# Replacements in a nanobody modelled against a Flavobacteriaceae response regulator

The target was the receiver domain of a two-component system response regulator from Flavobacteriaceae.

Target sequence: MKMIQILIIEDDDVTNFITETKLNEIGLHHIAIVTNGQMGIDYLKGNDCPDLILLDINMPILDGWEFLAAKKRLGLCPNIPIIITTSSGRPEDRFKATTFKDIYEYLEKPVNFDVLQRLLLNLEKKKLEC

Starting nanobody (VHH), numbered sequentially: QVQLVESGGGLVQAGGSLRLSCAASGFTDSDYDVAWYRQAPGKEREWVAAISPSGGRTKYADSVKGRFTISRDNAKNTVYLQMNSLKPEDTAVYYCYVVKDKEYWGQGTQVTVSA

The predicted pose of the binder on its target:
């Protein structure tokens, strides 16, 4: 049986710890964590594609928008769903997310993990229909 | 009302040990991660260690790994940070931190490590 592989691209160590706790509580244990957009690109170049990417937008070095642009330009792991997480409530950021095909959902921080769990269940359902 | 209260700080010589406590009150359960942060004068606050609700998962900053141990006693609603082999660069105010519905911070406890 295939185990779900999740890539987290997030620079805050405590946010990453908490997210990992909540994912583990719902049975998801195959989690890779990188802390900036460039490390995210390097991960996709050097590893099998994850089943899901959790992407923080506001990061130093290579931010989440720059990650999305580079991923598209390089053709890395097409069609892998991406959930954006952000502290931004700006409508222009939500609109910008719609310009990227792979964005499944856009969540404001702090992440409601009941919502995230529901989104993960929906992704599993869509995966089975394909 | 939720409160986080740190204790156990003080002055210690390099190479010494201290145990910090974070007593939590006002939460309805123990289902929350706890982190320790520290802030030295004139520096940005930095993460030190974290522990999962059950205590089964822990993680440490590289600068303290092998010297500090985080633990919790959920019957007492208390999280501990055992600090061994202390160095002058460990001098800081230490804060416990919880995120549930919002962010909760303690008031902090001073740790001073003399050469």

All structures and outcomes here were computed by structure prediction, and none was measured in an assay.

## Round 1: A50S/S52P

A50S/S52P was predicted to be strongly deleterious. Both original CDR2 residues lay against target F17, but the variant could not be placed reliably on the target. A polar serine may suit that aromatic ring poorly, or proline may have distorted the loop; the effects were not separated. The starting design remained the parent sequence.

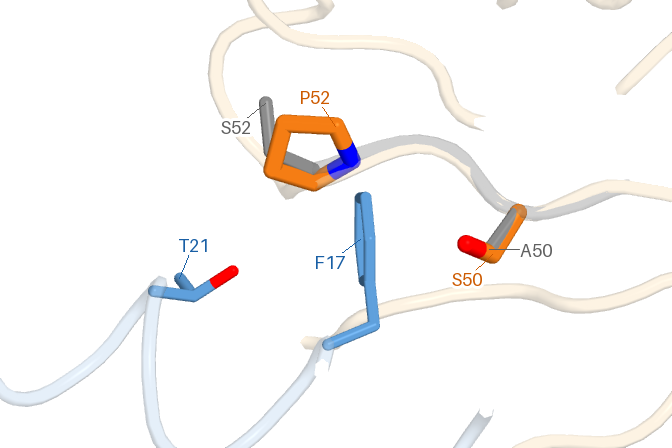
A50S/S52P overlaid on the parent pose near target F17 and T21, with old side chains gray, new ones orange and target residues blue. Dashes in these pictures mark polar contacts in a single prediction; some don't hold up in repeat predictions, and the text doesn't count them.

## Round 2: D33F

With D33F, the nanobody was predicted to bind more tightly. In CDR1, aspartate had contacted target F17, I18 and T21, hydrogen bonding to the last. Phenylalanine gave up that bond but covered the same residues and reached K22. An aromatic ring probably suited this largely nonpolar helical surface better than a carboxylate did. Binder D31 also no longer sat near the like-charged target E25, while contacts of binder P53 with T21 and R57 with E20 lapsed. D33F entered the parent sequence.

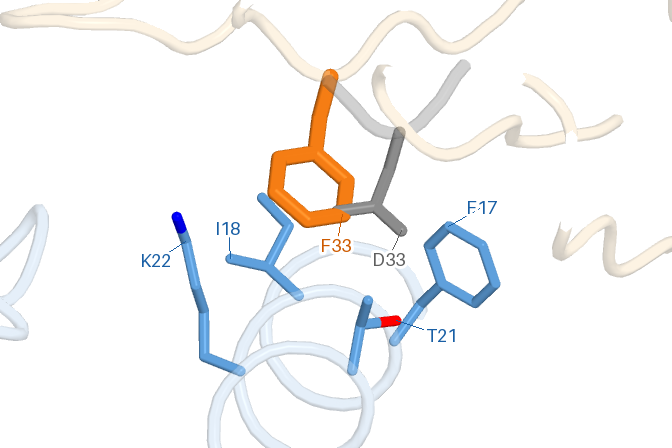
D33F with target F17, I18, T21 and K22.

## Round 3: I51V

I51V was predicted to be neutral. Either side chain at this CDR2 position only grazed target F17, so removing a methyl group presumably cost little. I51 was kept.

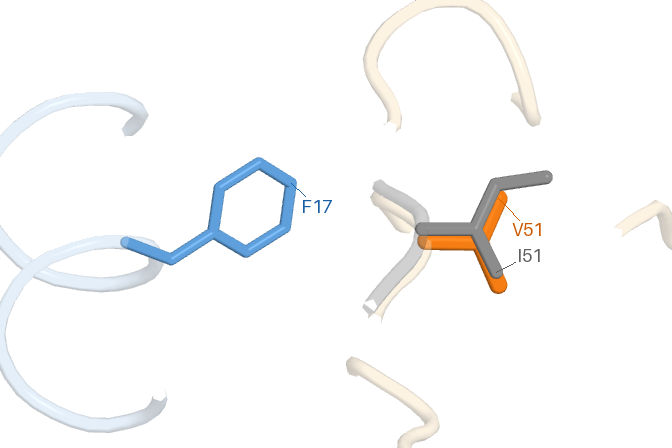
I51V with target F17.

## Round 4: K59I

The prediction for K59I was beneficial. Both lysine and isoleucine rested on target F17 from CDR2, but isoleucine offered a compact, uncharged surface, plausibly a better partner for the ring. Framework W47 gained a hydrogen bond to target D13, whereas binder R57 lost its bond to the F17 backbone and binder Y97 left target V14. K59I was carried forward.

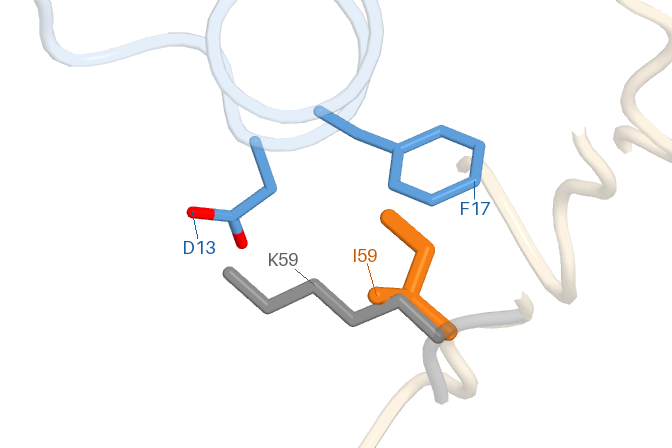
K59I with target D13 and F17.

## Round 5: A50Y

A50Y was predicted to bind far more weakly. Alanine had contacted target F17; tyrosine touched V14 as well, but the hydrogen bond from binder W47 to target D13 disappeared. The large ring probably crowded a space suited to a methyl group, and it was not retained.

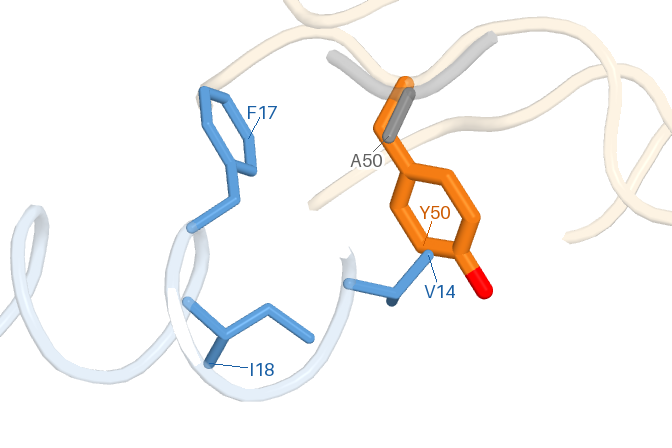
A50Y with target V14, F17 and I18.

## Round 6: F33M/A50I

A large deleterious effect was predicted for F33M/A50I. Methionine still lay on target F17, I18 and T21 but missed K22, and binder D31 again approached target E25. Isoleucine, like tyrosine before it, added contact with target V14. Loss of the ring at 33, crowding at 50, or both could have been responsible. The parent sequence was unchanged.

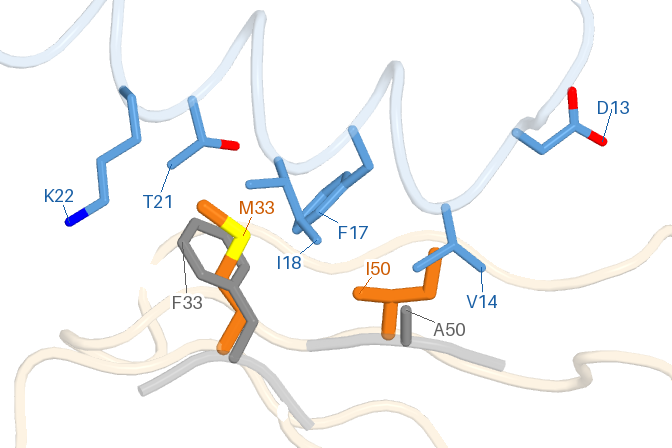
F33M/A50I with target D13, V14, F17, I18, T21 and K22.

## Round 7: F33L/V99M

The F33L/V99M variant was predicted to bind much more weakly. Leucine held target F17 and I18 but relinquished T21 and K22, while methionine in CDR3 kept I18 and extended to P110. Binder W47 lost its bond to target D13, and binder D31 lay near target E25. Reduced coverage of the helix was a plausible cause, although neither replacement was tested alone. Both were discarded.

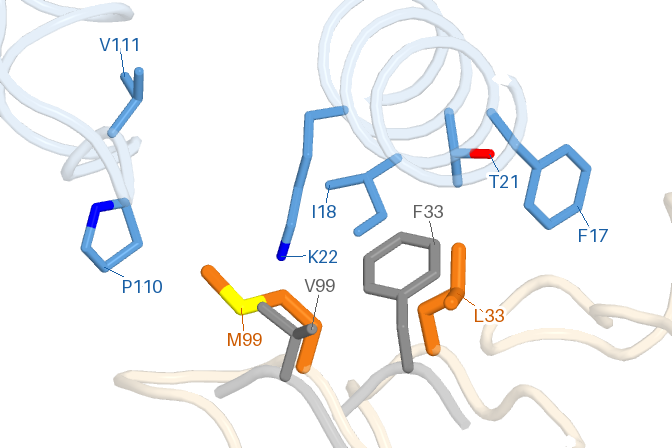
F33L/V99M with target F17, I18, T21, K22, P110 and V111.

## Round 8: D31N/A35T

D31N/A35T was predicted to be deleterious. In CDR1, uncharged asparagine could not preserve the salt bridge to target K22 and found no stable partner, while threonine contacted target V14 more fully than alanine had. Binder V99 shifted from target I18 to P110, and W47 lost its bond to D13. Either the missing charge or the added bulk might explain the result. Neither replacement was adopted.

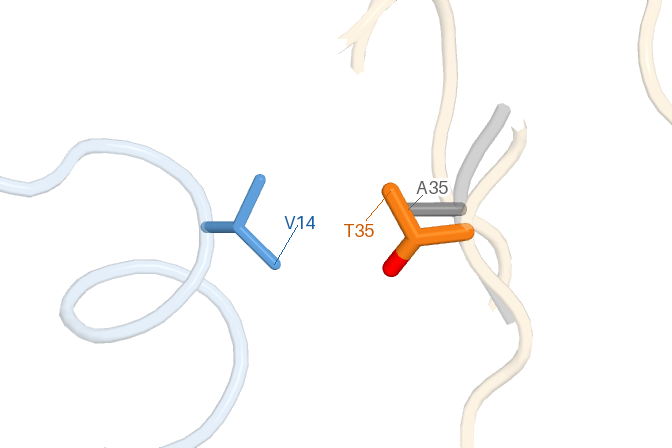
A35T with target V14.

## Round 9: P53S

For P53S, the predicted effect was neutral. This CDR2 proline had no persistent target contact in the parent sequence, and serine merely brushed target E25, consistent with a tolerant position at the rim. Proline stayed in place for the next round.

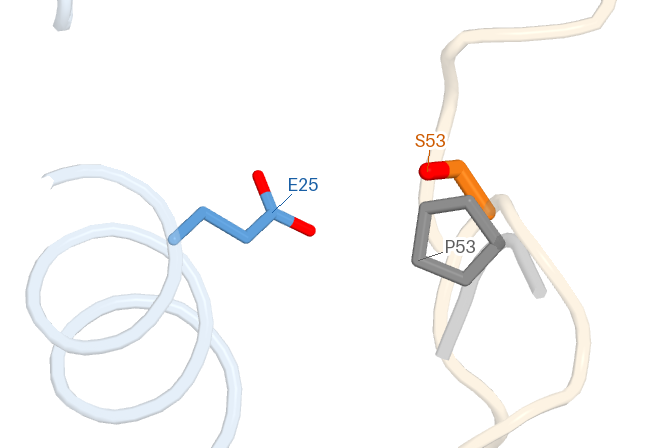
P53S with target E25.

## Round 10: V34T

Predicted binding was essentially unchanged by V34T. Neither valine nor the similarly shaped threonine engaged the target from this CDR1 position, so the added hydroxyl apparently mattered little to the interface. V34 was retained.

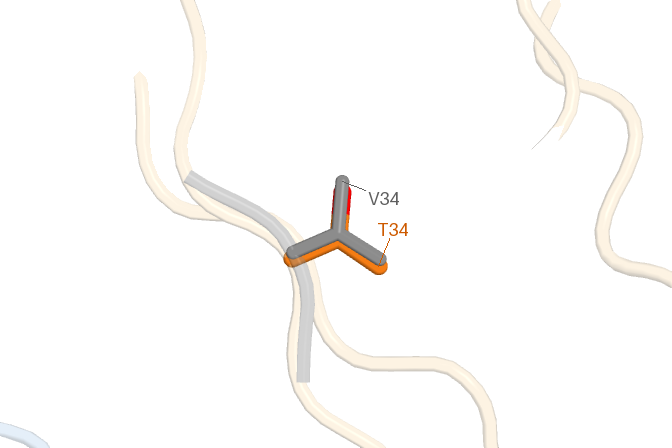
V34T, with no target residue near enough to be drawn.

## Round 11: P53S/E103Y

Together, P53S/E103Y were predicted to be beneficial. S53 made no lasting contact. In CDR3, glutamate had only skimmed target P110, whereas tyrosine lay against both K109 and P110, and binder V99 also gained contact with P110. Aromatic rings pack well on proline and on the aliphatic stem of lysine. Because P53S alone had been neutral, E103Y probably supplied the gain. Both joined the parent sequence.

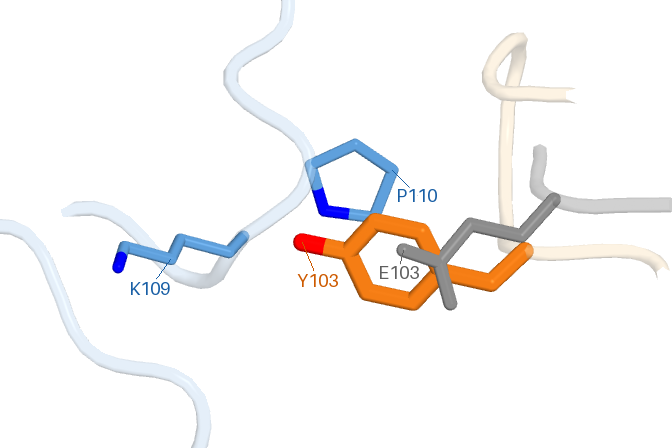
E103Y with target K109 and P110.

## Round 12: I59Y

I59Y was predicted to be severely deleterious. Isoleucine had rested on target F17, but with tyrosine no dependable binding pose emerged, leaving no new contacts to interpret. The site had accommodated lysine and isoleucine, so a broad, rigid ring may not have fitted. I59 was kept.

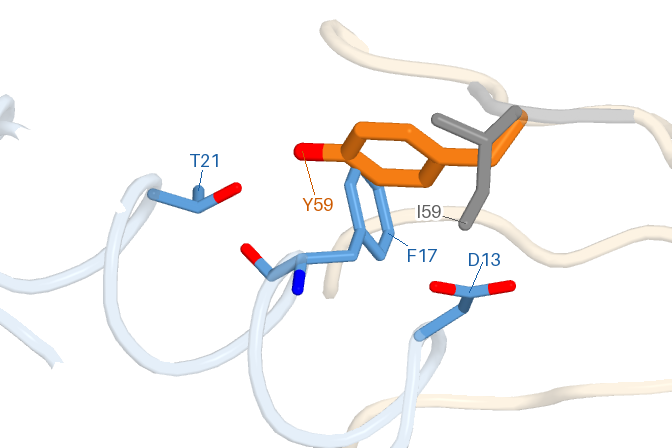
I59Y overlaid on the parent pose near target D13, F17 and T21.

## Round 13: T58A

T58A had a neutral predicted effect. Threonine and alanine in this part of CDR2 were both marginal to target F17, suggesting that the hydroxyl contributed little. The replacement was not carried forward.

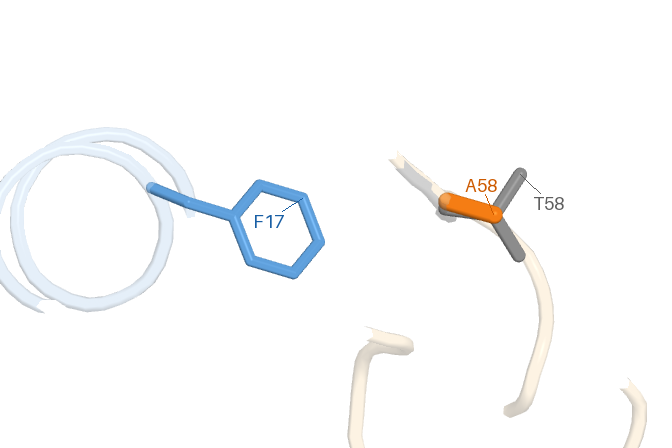
T58A with target F17.

## Round 14: I51Y

Weaker binding was predicted for I51Y. Tyrosine, like isoleucine, hardly reached target F17, but neighbouring contacts changed: binder S52 gained F17, S54 hydrogen bonded to target E25, and R57 left target T21. These exchanges did not clearly explain the decline. Since valine had been tolerated, the larger ring may have reshaped CDR2. The parent sequence stood.

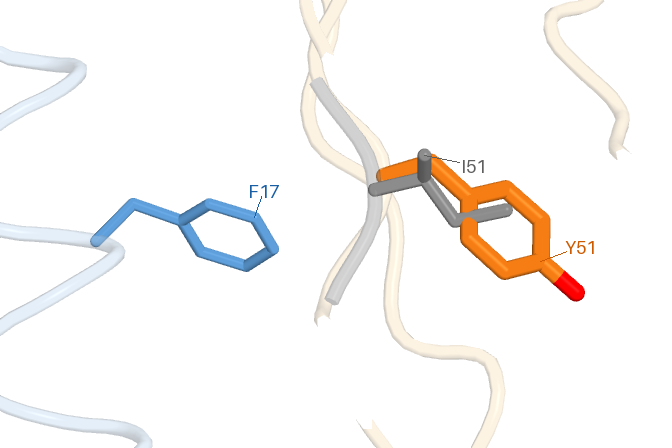
I51Y with target F17.

## Round 15: F33I

F33I on its own was predicted to be highly deleterious. Isoleucine touched the same target residues as phenylalanine: F17, I18, T21 and K22. However, binder D31 lost its salt bridge to K22 and approached E25, framework Y37 left target V14, and W47 lost its bond to D13. New backbone-mediated hydrogen bonds, from binder K100 to target K22 and binder Y103 to target V111, evidently did not compensate. The branched side chain may have seated the nanobody differently from the flat ring. F33 was retained.

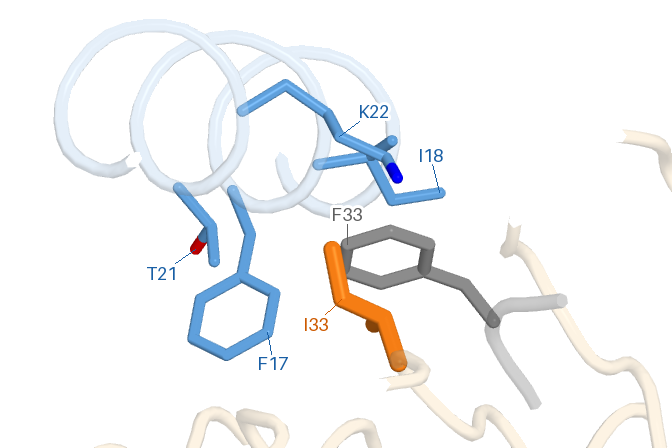
F33I with target F17, I18, T21 and K22.

## Final design and target preferences

The best design, from round 11, carried D33F/P53S/K59I/E103Y. It had a confidently modelled interface and was predicted to bind far more tightly than the starting nanobody.

Final sequence: QVQLVESGGGLVQAGGSLRLSCAASGFTDSDYFVAWYRQAPGKEREWVAAISSSGGRTIYADSVKGRFTISRDNAKNTVYLQMNSLKPEDTAVYYCYVVKDKYYWGQGTQVTVSA

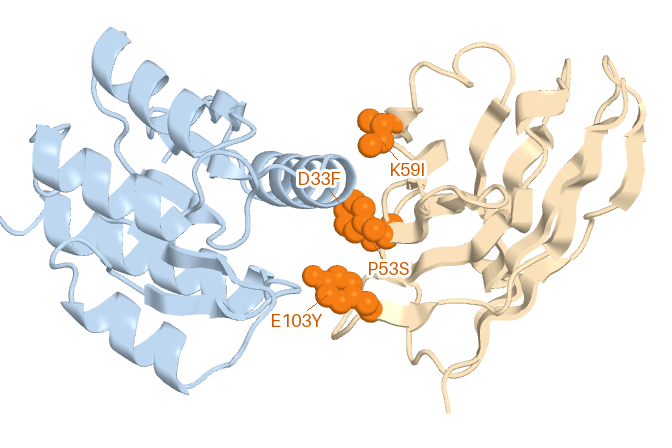
The final complex, with the target pale blue, the nanobody pale orange and side chains that differ from the start as orange spheres.

The predictions favored close, nonpolar coverage of the target helix bearing V14, F17, I18 and T21. On the binder, this meant phenylalanine at 33, a small alanine at 50 and isoleucine at 59, with R57 lying on F17 and T21 and with A35, Y37 and W47 around V14. Binder V99 spanned target I18 and P110, and tyrosine appeared preferable to glutamate at 103, against the K109 and P110 loop. Two polar contacts seemed worth preserving, although neither was tested in isolation: binder D31 with target K22, and binder W47 with target D13.

Modest replacements at binder positions 34, 51, 53 and 58 made little predicted difference. The predictions argued against tyrosine at 50, 51 or 59 and against isoleucine at 33; methionine or leucine at 33 and serine or isoleucine at 50 also fared poorly, though only in combinations. Reaching more target residues did not by itself improve a design, and shape appeared to matter as much as hydrophobicity around target F17.